Nanobody design against a SmpA / OmlA family protein

The target, a SmpA / OmlA family protein from Bradyrhizobium erythrophlei, or possibly one domain of it: MVLACVPGNARATCGVTRASYAALQMLMAYSDVVKTLGCEGEHIFDRKDDPSMVSYEYMWDGAAPRSSVSLVFGNGKLMSMSQYNLD

The starting binder, a 122-residue nanobody: QVQLVESGGGSVQAGGSLRLSCAASGSTFRFYAMGWYRQAPGKQRELVAAINSGGLTNYADFVKGRFTISRDNAKNTVYLQMNSLKPEDTAVYYCKAFASAWNSPLPGGTYWGQGTQVTVSS

Structure prediction before any mutation:
Amino acid sequence: MVLACVPGNARATCGVTRASYAALQMLMAYSDVVKTLGCEGEHIFDRKDDPSMVSYEYMWDGAAPRSSVSLVFGNGKLMSMSQYNLD
Amino acid sequence: QVQLVESGGGSVQAGGSLRLSCAASGSTFRFYAMGWYRQAPGKQRELVAAINSGGLTNYADFVKGRFTISRDNAKNTVYLQMNSLKPEDTAVYYCKAFASAWNSPLPGGTYWGQGTQVTVSS
């Protein structure tokens, strides 16, 4: 998701807050993360360095100016969490 | 602060090519991931291509091998080579700089350029 308004109206509620980020837990499935954050992430990069695990990075805009969240999923489970400029 | 300025847009006939450039200010360019997005009138802005600081790329499915993203860290510039252009590629193209999980821990943030118009006539 970028700064633009959503397809339809669903993304009017999106913008990751420090509170919703803090509610995330390691090993959550992507679908549970979407439920917790309130919107779909934007798939940005993949890595296949480990042949037993494909990693996907998804990004969300944060609610604060210039803020964002980067989450990495390995084999469908949340494996890494990073945030930038959340309030 | 990072400022991004796109150039290289214009009008072409279907089947033609354009090369977009995005020049970035500042000494931290090499640590950012870069992306090209596009927005057609009445449509949601969508990812076209992205490249991380190490050169790993991703492309939207609609690209189908027609576009290539690249970067030149010495020139603080990211490029989008657009070949085999179609009328449905008509949009404003935006450059984005962002920090991702694979990047340096430099001060983060998301930065957008002002966009460059691409028009493809049939």

The site is mostly strand surface. The target's Ile44 and Phe45 meet the nanobody's CDR loops, while its Glu57, Arg66, Ser70 and Tyr84 lie along CDR3. Numbering is sequential along each chain and follows no antibody scheme. Nothing here is measured; all structures and effects are predicted. Swaps are always in the binder, and each trial modifies the running best, initially the starting design.

Trial 1 swaps alanine 99 to phenylalanine and tryptophan 102 to tyrosine, both in CDR3. Ala99 touches the target's Tyr84, and Trp102 lies across its Phe45, Arg47, Glu57 and Val72. Against the running best, the pair likely loses on binding by a wide margin. No reliable bound arrangement emerges. A rigid ring at 99 may crowd Tyr84, but the two effects cannot be separated.

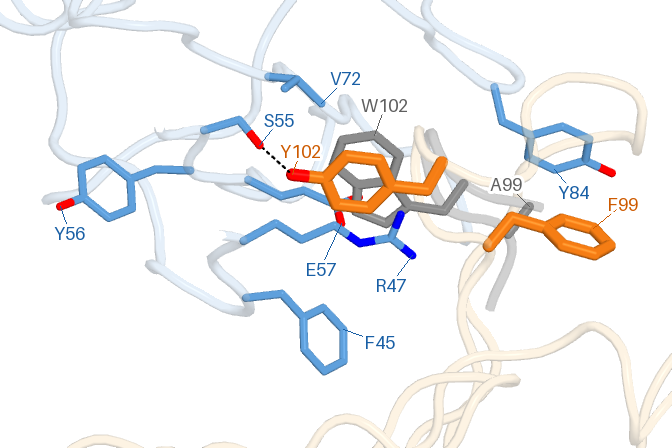
Ala99 to Phe and Trp102 to Tyr near the target's Phe45, Arg47, Glu57 and Tyr84, with old side chains gray, new ones orange and target residues blue. Here and below, any dashes link polar atoms that lie close in one sampled model; some don't hold up in repeat predictions, and the text doesn't count them.

Trial 2 swaps glycine 109 to valine, at a CDR3 position that grazes the target's Arg66, Tyr84 and Asn85. The variant is predicted to lose much of its affinity, and its placement becomes uncertain. Glycine may allow a backbone bend or a close approach that a branched side chain prevents.

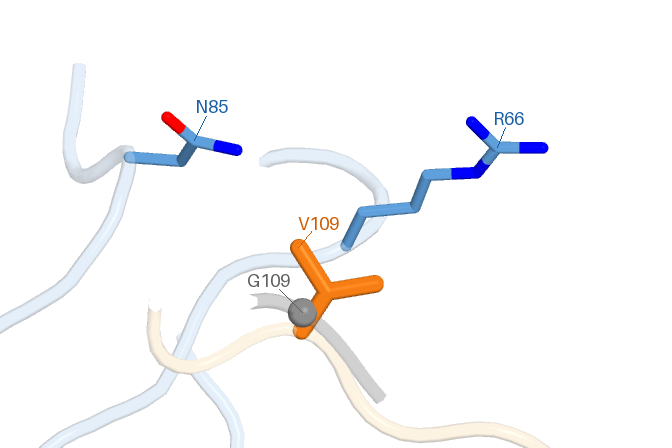
Gly109 to Val, with the target's Arg66 and Asn85.

Trial 3 swaps threonine 110 to arginine. This CDR3 residue hydrogen-bonds through its backbone to the target's Arg66, including a main-chain pairing. With arginine, predicted affinity falls steeply. The complex is too uncertain to read, though a long positive side chain beside Arg66 plausibly brings repulsion.

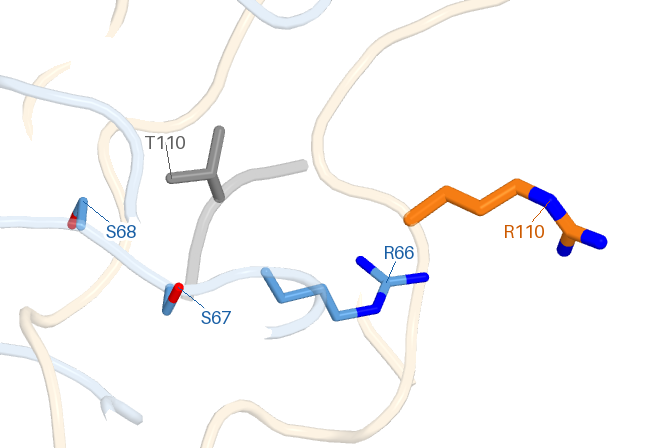
Thr110 to Arg, overlaid on the earlier design's pose, with the target's Arg66, Ser67 and Ser68.

Trial 4 swaps the same threonine 110, backbone-bonded to the target's Arg66, to valine. This sequence is predicted to bind more tightly and becomes the running best. The backbone bonds persist, and Val110 also rests against Arg66. Valine keeps threonine's branched shape but has a methyl in place of the hydroxyl, which may suit the hydrocarbon stretch of the arginine side chain.

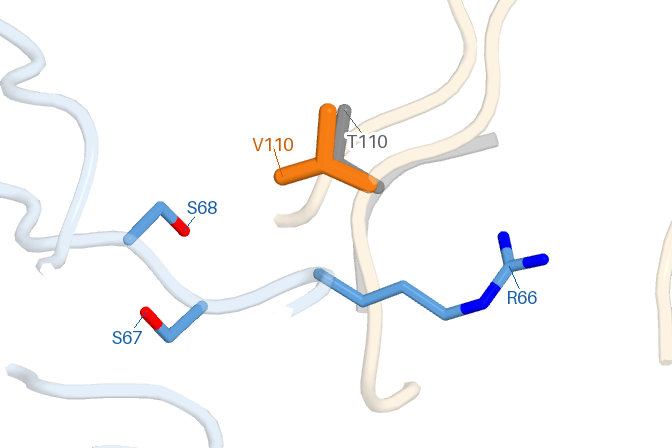
Thr110 to Val, with the target's Arg66, Ser67 and Ser68.

Trial 5 swaps asparagine 103 to serine, at a CDR3 position with no lasting target contact. Against the running best, the swap likely ties on binding, and it is not kept. Serine stays clear of the target too, so in this version of the loop either polar residue seems to serve.

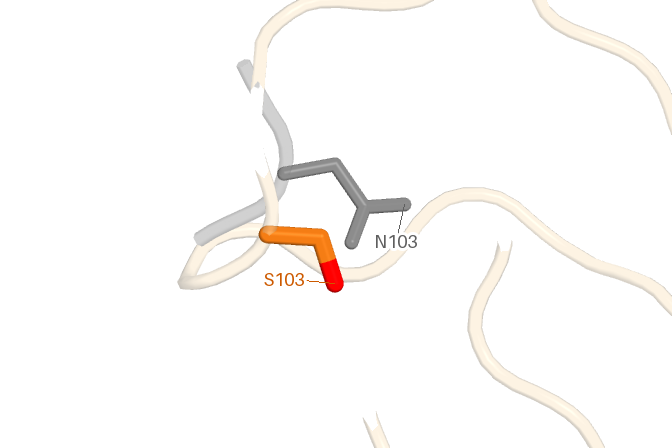
Asn103 to Ser, with no target residue near enough to draw.

Trial 6 swaps asparagine 58 to histidine in CDR2 and glycine 109 to tyrosine in CDR3. Asn58 touches the target's Ile44 and hydrogen-bonds to its backbone, while Gly109 brushes Arg66 and Asn85. The variant is expected to lose a great deal of affinity, with no dependable pose. Histidine may miss the backbone bond, but replacing Gly109 is harmful by itself in trial 2 and could account for the result.

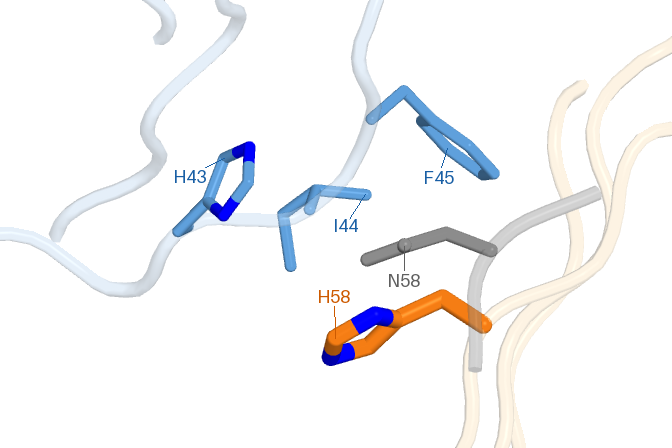
Asn58 to His, with the target's His43, Ile44 and Phe45.

Trial 7 swaps phenylalanine 31 to tyrosine in CDR1, where the original ring makes no consistent contact with the target. Predicted affinity stays about where it was, and Phe31 remains. Tyrosine also finds no partner, so its added hydroxyl probably just meets solvent.

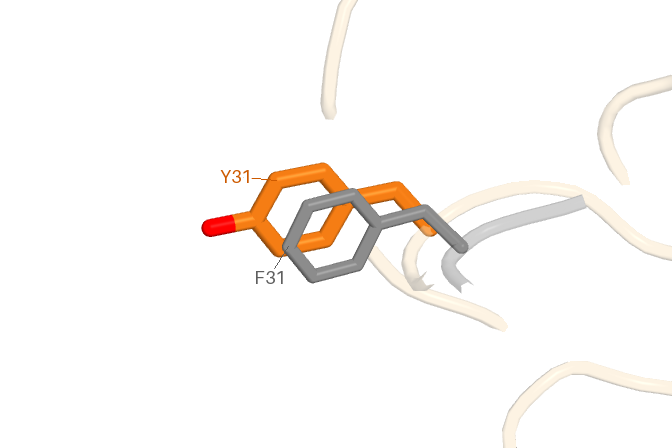
Phe31 to Tyr, with no target residue within drawing range.

Trial 8 swaps asparagine 58 to leucine and alanine 101 to glutamine. Asn58 bonds to the backbone of the target's Ile44, and the backbone of Ala101, in CDR3, bonds to its Glu57 and Ser70. This sequence is predicted to bind far more loosely and has no well-defined position on the target. Leucine cannot form a side-chain hydrogen bond, and glutamine may be too long where the loop sits so close. Either could be responsible.

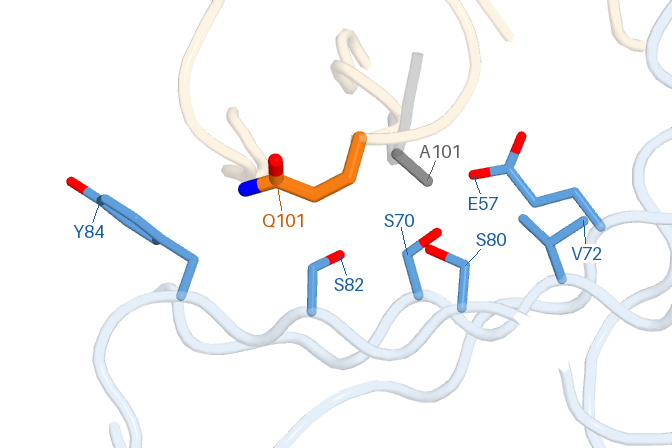
Ala101 to Gln, with the target's Glu57, Ser70, Val72, Ser80, Ser82 and Tyr84.

Trial 9 swaps serine 100 to proline in CDR3. In the running best, Ser100 touches the target's Phe45 and hydrogen-bonds to Glu57. Proline likely loses heavily on binding, and the modelled complex is unreliable. It has neither a hydroxyl nor a backbone NH, and its ring may distort the stretch that presents Ala101 to the target.

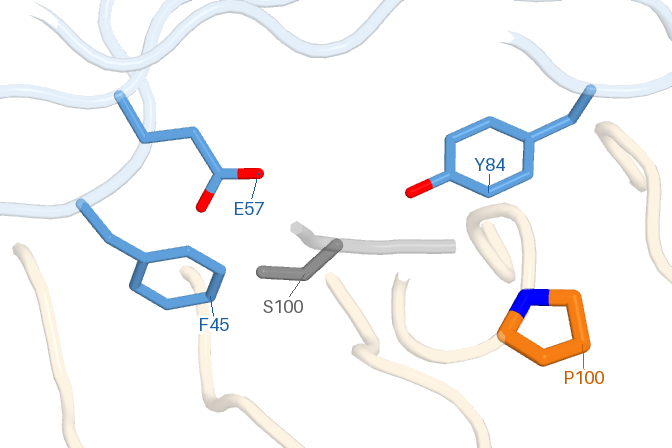
Ser100 to Pro, overlaid on the earlier design's pose, with the target's Phe45, Glu57 and Tyr84.

Trial 10 swaps tryptophan 102 to aspartate and proline 107 to glycine, both in CDR3. Trp102 covers the target's Phe45, Arg47, Ser55, Glu57 and Val72, while Pro107 just reaches Tyr84. The variant is predicted to lose affinity sharply and cannot be placed with confidence. Glycine may loosen a loop that proline holds in shape, but the loss cannot be assigned to one swap.

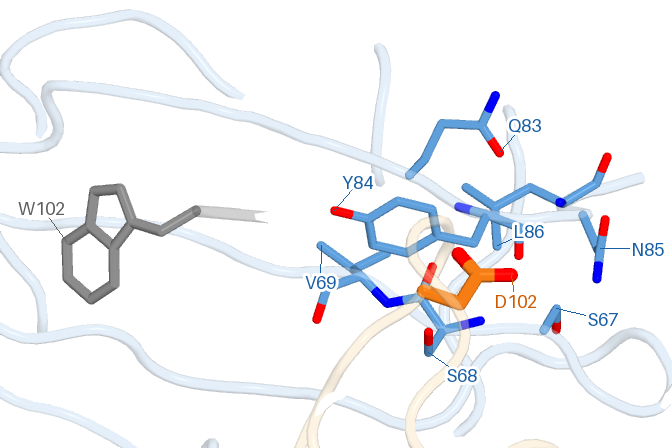
Trp102 to Asp, overlaid on the earlier design's pose, with the target's Ser67 to Val69 and Gln83 to Leu86.

Trial 11 swaps leucine 56 to histidine in CDR2 and phenylalanine 98 to tryptophan in CDR3. Both binder residues lie against the target's Phe45, and Phe98 also meets Ile44 and Met59. With this pair, predicted affinity falls a long way, and no trustworthy pose remains. Histidine adds polarity and tryptophan adds bulk around a hydrophobic patch, either of which might spoil the fit.

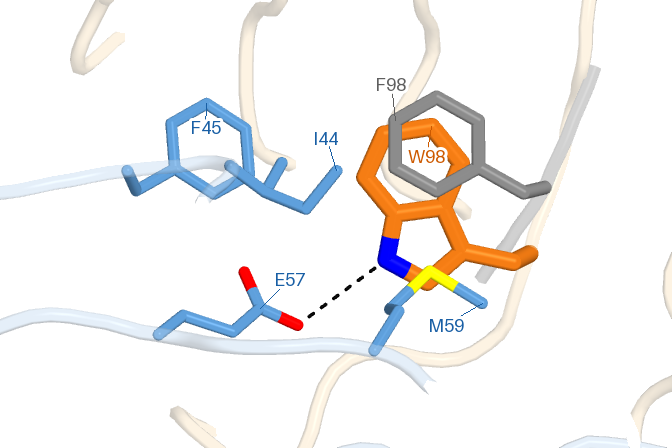
Phe98 to Trp, with the target's Ile44, Phe45, Glu57 and Met59.

Trial 12 swaps alanine 99 to methionine and tryptophan 102 to glutamate. Ala99 touches the target's Tyr84, and Trp102 spans the patch formed by Phe45, Arg47, Ser55, Glu57 and Val72. This sequence is predicted to bind more tightly, and both swaps join the running best. Met99 lies against Tyr84, while Glu102 makes no persistent contact. The binder's Ser104 gains a hydrogen bond to the target's Ser82 and the backbone of Gly108 gains one to Asn85, although Ser100 loses its bond to Glu57.

The loop appears to resettle, perhaps with flexible methionine fitting the Tyr84 ring. Neither swap can take the credit alone, but Trp102 proves dispensable in this setting despite its broad footprint.

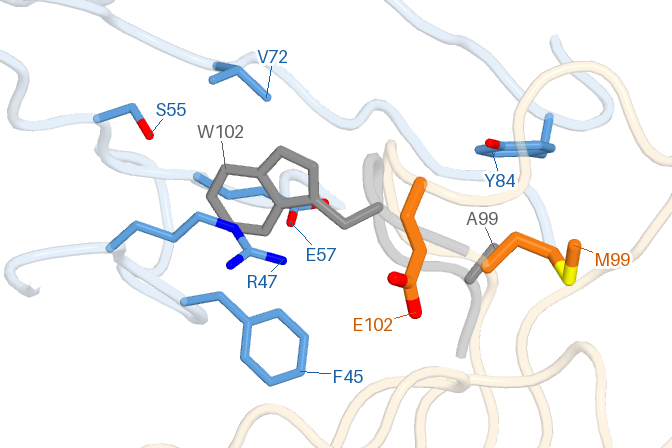
Ala99 to Met and Trp102 to Glu, with the target's Phe45, Arg47, Ser55, Glu57, Val72 and Tyr84.

Trial 13 swaps leucine 56 to tyrosine. Leu56 now touches the target's Arg47 as well as Phe45. Against the running best, tyrosine likely loses on binding. It keeps both neighbours, reaches Asp46 and hydrogen-bonds to that residue's backbone. These added contacts do not explain the loss.

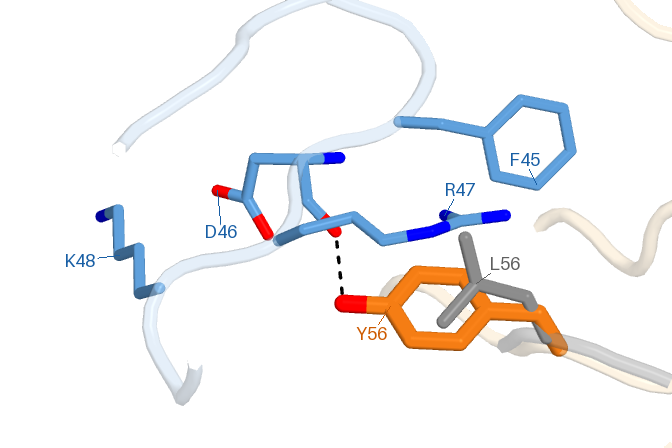
Leu56 to Tyr, with the target's Phe45, Asp46, Arg47 and Lys48.

Trial 14 swaps alanine 50 to serine in CDR2, where the alanine methyl sits against the target's Ile44 and Phe45. The variant is expected to lose much of its affinity. Ser50 still touches Phe45 and hydrogen-bonds to the backbone of Ile44, but the nonpolar contact with Ile44 is gone. Burying a hydroxyl in this greasy spot probably costs more than the bond returns.

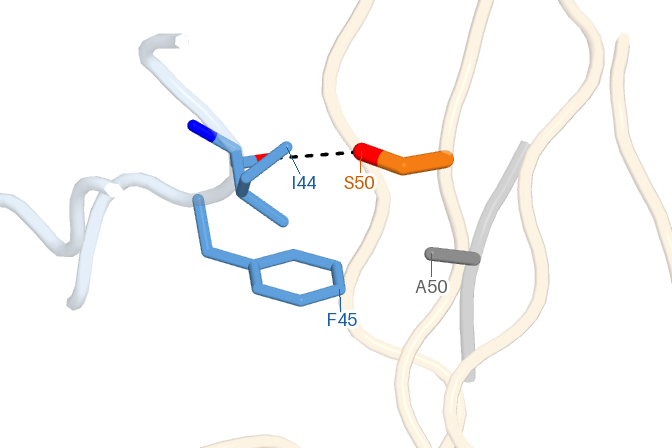
Ala50 to Ser, with the target's Ile44 and Phe45.

Trial 15 swaps methionine 99 back to alanine and valine 110 back to threonine, leaving Glu102 as the only change from the start. Met99 touches the target's Tyr84, and Val110 both leans on and bonds to Arg66. With the two reversions, predicted affinity falls markedly. Ala99 still reaches Tyr84, but Thr110 keeps only the main-chain pairing with Arg66. The binder's Ser100 also leaves Phe45, and Ser104 loses its bond to Ser82. Glu102 alone thus seems insufficient, and one or both nonpolar side chains may help seat the loop.

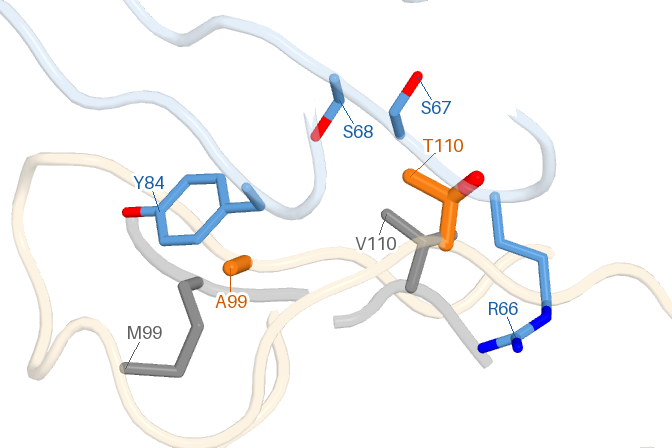
Met99 to Ala and Val110 to Thr, with the target's Arg66, Ser67, Ser68 and Tyr84.

Trial 16 swaps glycine 108 to lysine in CDR3, where the glycine backbone hydrogen-bonds to the target's Asn85. This sequence is predicted to bind much more loosely, and its docking is uncertain. As at 109, the loop may need glycine's backbone freedom or its lack of a side chain.

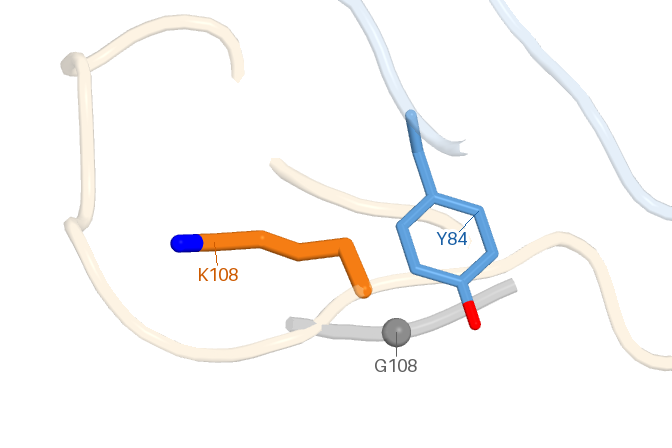
Gly108 to Lys, with the target's Tyr84.

Trial 17 swaps phenylalanine 98 to lysine. The Phe98 ring nestles among the target's Ile44, Phe45 and Met59. Against the running best, lysine likely loses badly on binding, leaving no credible complex. Replacing a ring with a charged chain among these nonpolar neighbours probably costs both packing and hydration.

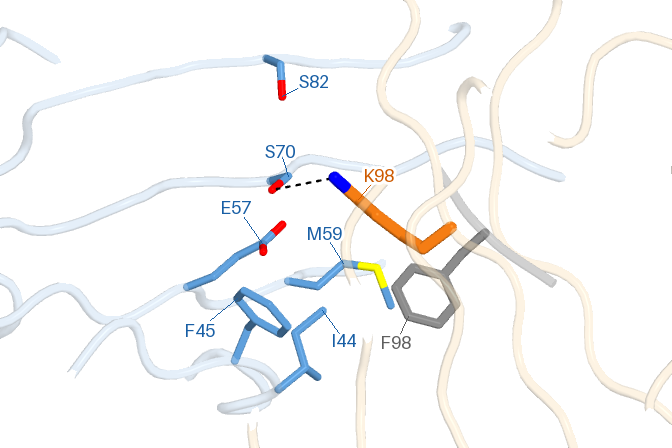
Phe98 to Lys, with the target's Ile44, Phe45, Glu57, Met59, Ser70 and Ser82.

Trial 18 swaps asparagine 103 to serine, this time alongside Met99 and Glu102, where Asn103 skims the target's Tyr84. The variant is predicted to gain affinity and becomes the running best. Ser103 touches Tyr84 just as lightly, so the contacts offer no explanation. Since the same swap ties in trial 5, its value appears to depend on the surrounding loop.

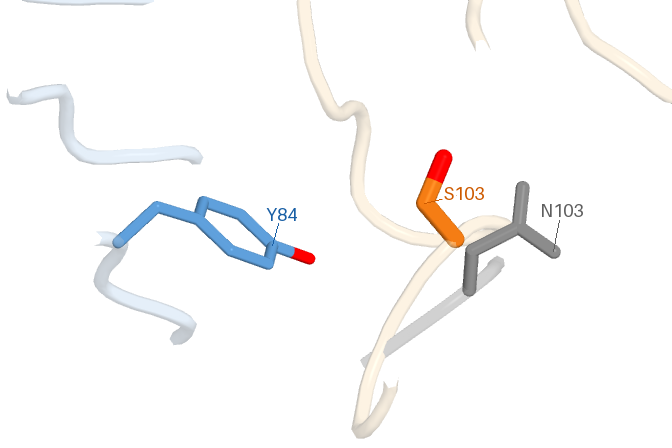
Asn103 to Ser, with the target's Tyr84.

Trial 19 swaps valine 110 to threonine on its own. Val110 rests against the target's Arg66 and bonds to it through the backbone. With threonine, predicted affinity falls, so valine stays. Thr110 makes the same contacts, which suggests that the nonpolar character of the side chain matters more than contact alone. The drop is smaller than in trial 15, hinting that Met99 contributes too, although Ser103 also differs between those trials.

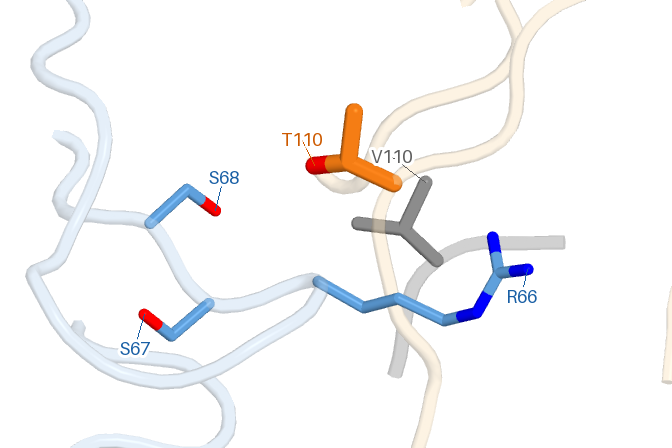
Val110 to Thr, with the target's Arg66, Ser67 and Ser68.

The best design overall comes from trial 18. It carries Met99, Glu102, Ser103 and Val110, has a confidently modelled interface and is predicted to bind far better than the start.

Its sequence: QVQLVESGGGSVQAGGSLRLSCAASGSTFRFYAMGWYRQAPGKQRELVAAINSGGLTNYADFVKGRFTISRDNAKNTVYLQMNSLKPEDTAVYYCKAFMSAESSPLPGGVYWGQGTQVTVSS

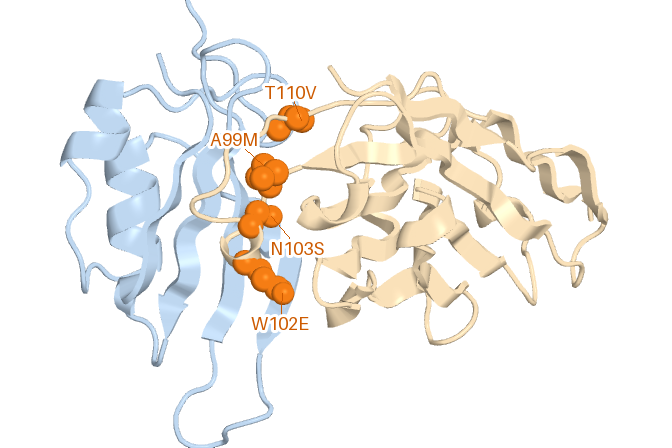
The whole final complex, with the target pale blue, the binder pale orange and the side chains that differ from the start as orange spheres.

The predictions favor a close, largely nonpolar fit around the target's Ile44 and Phe45. That means small alanine at binder position 50, leucine at 56 and phenylalanine at 98, which also reaches Met59. The binder's Ala33, Leu47 and Asn52 complete this patch, while Tyr37 hydrogen-bonds to the target's Glu42 and Asn58 to the Ile44 backbone. Of these supporting positions only 58 is varied, and never alone.

Along CDR3, the predictions favor a loop that lays its backbone on the target. In the best design, Ser100 and Ser104 bond this way to the target's Tyr84, Ala101 to Glu57 and Ser70, Gly108 to Asn85, and Val110 to Arg66. Compact, nonpolar valine is preferred beside Arg66, which the binder's Tyr111 also touches. Methionine at 99, against Tyr84, is favored together with glutamate at 102, and serine at 103 helps in that setting.

The predictions argue against a hydroxyl at 50, tyrosine at 56, lysine at 98, proline at 100, arginine at 110, and bulky replacements for Gly108 or Gly109. They also caution against chasing hydrogen bonds for their own sake, since the new ones at 50 and 56 both come with weaker predicted binding.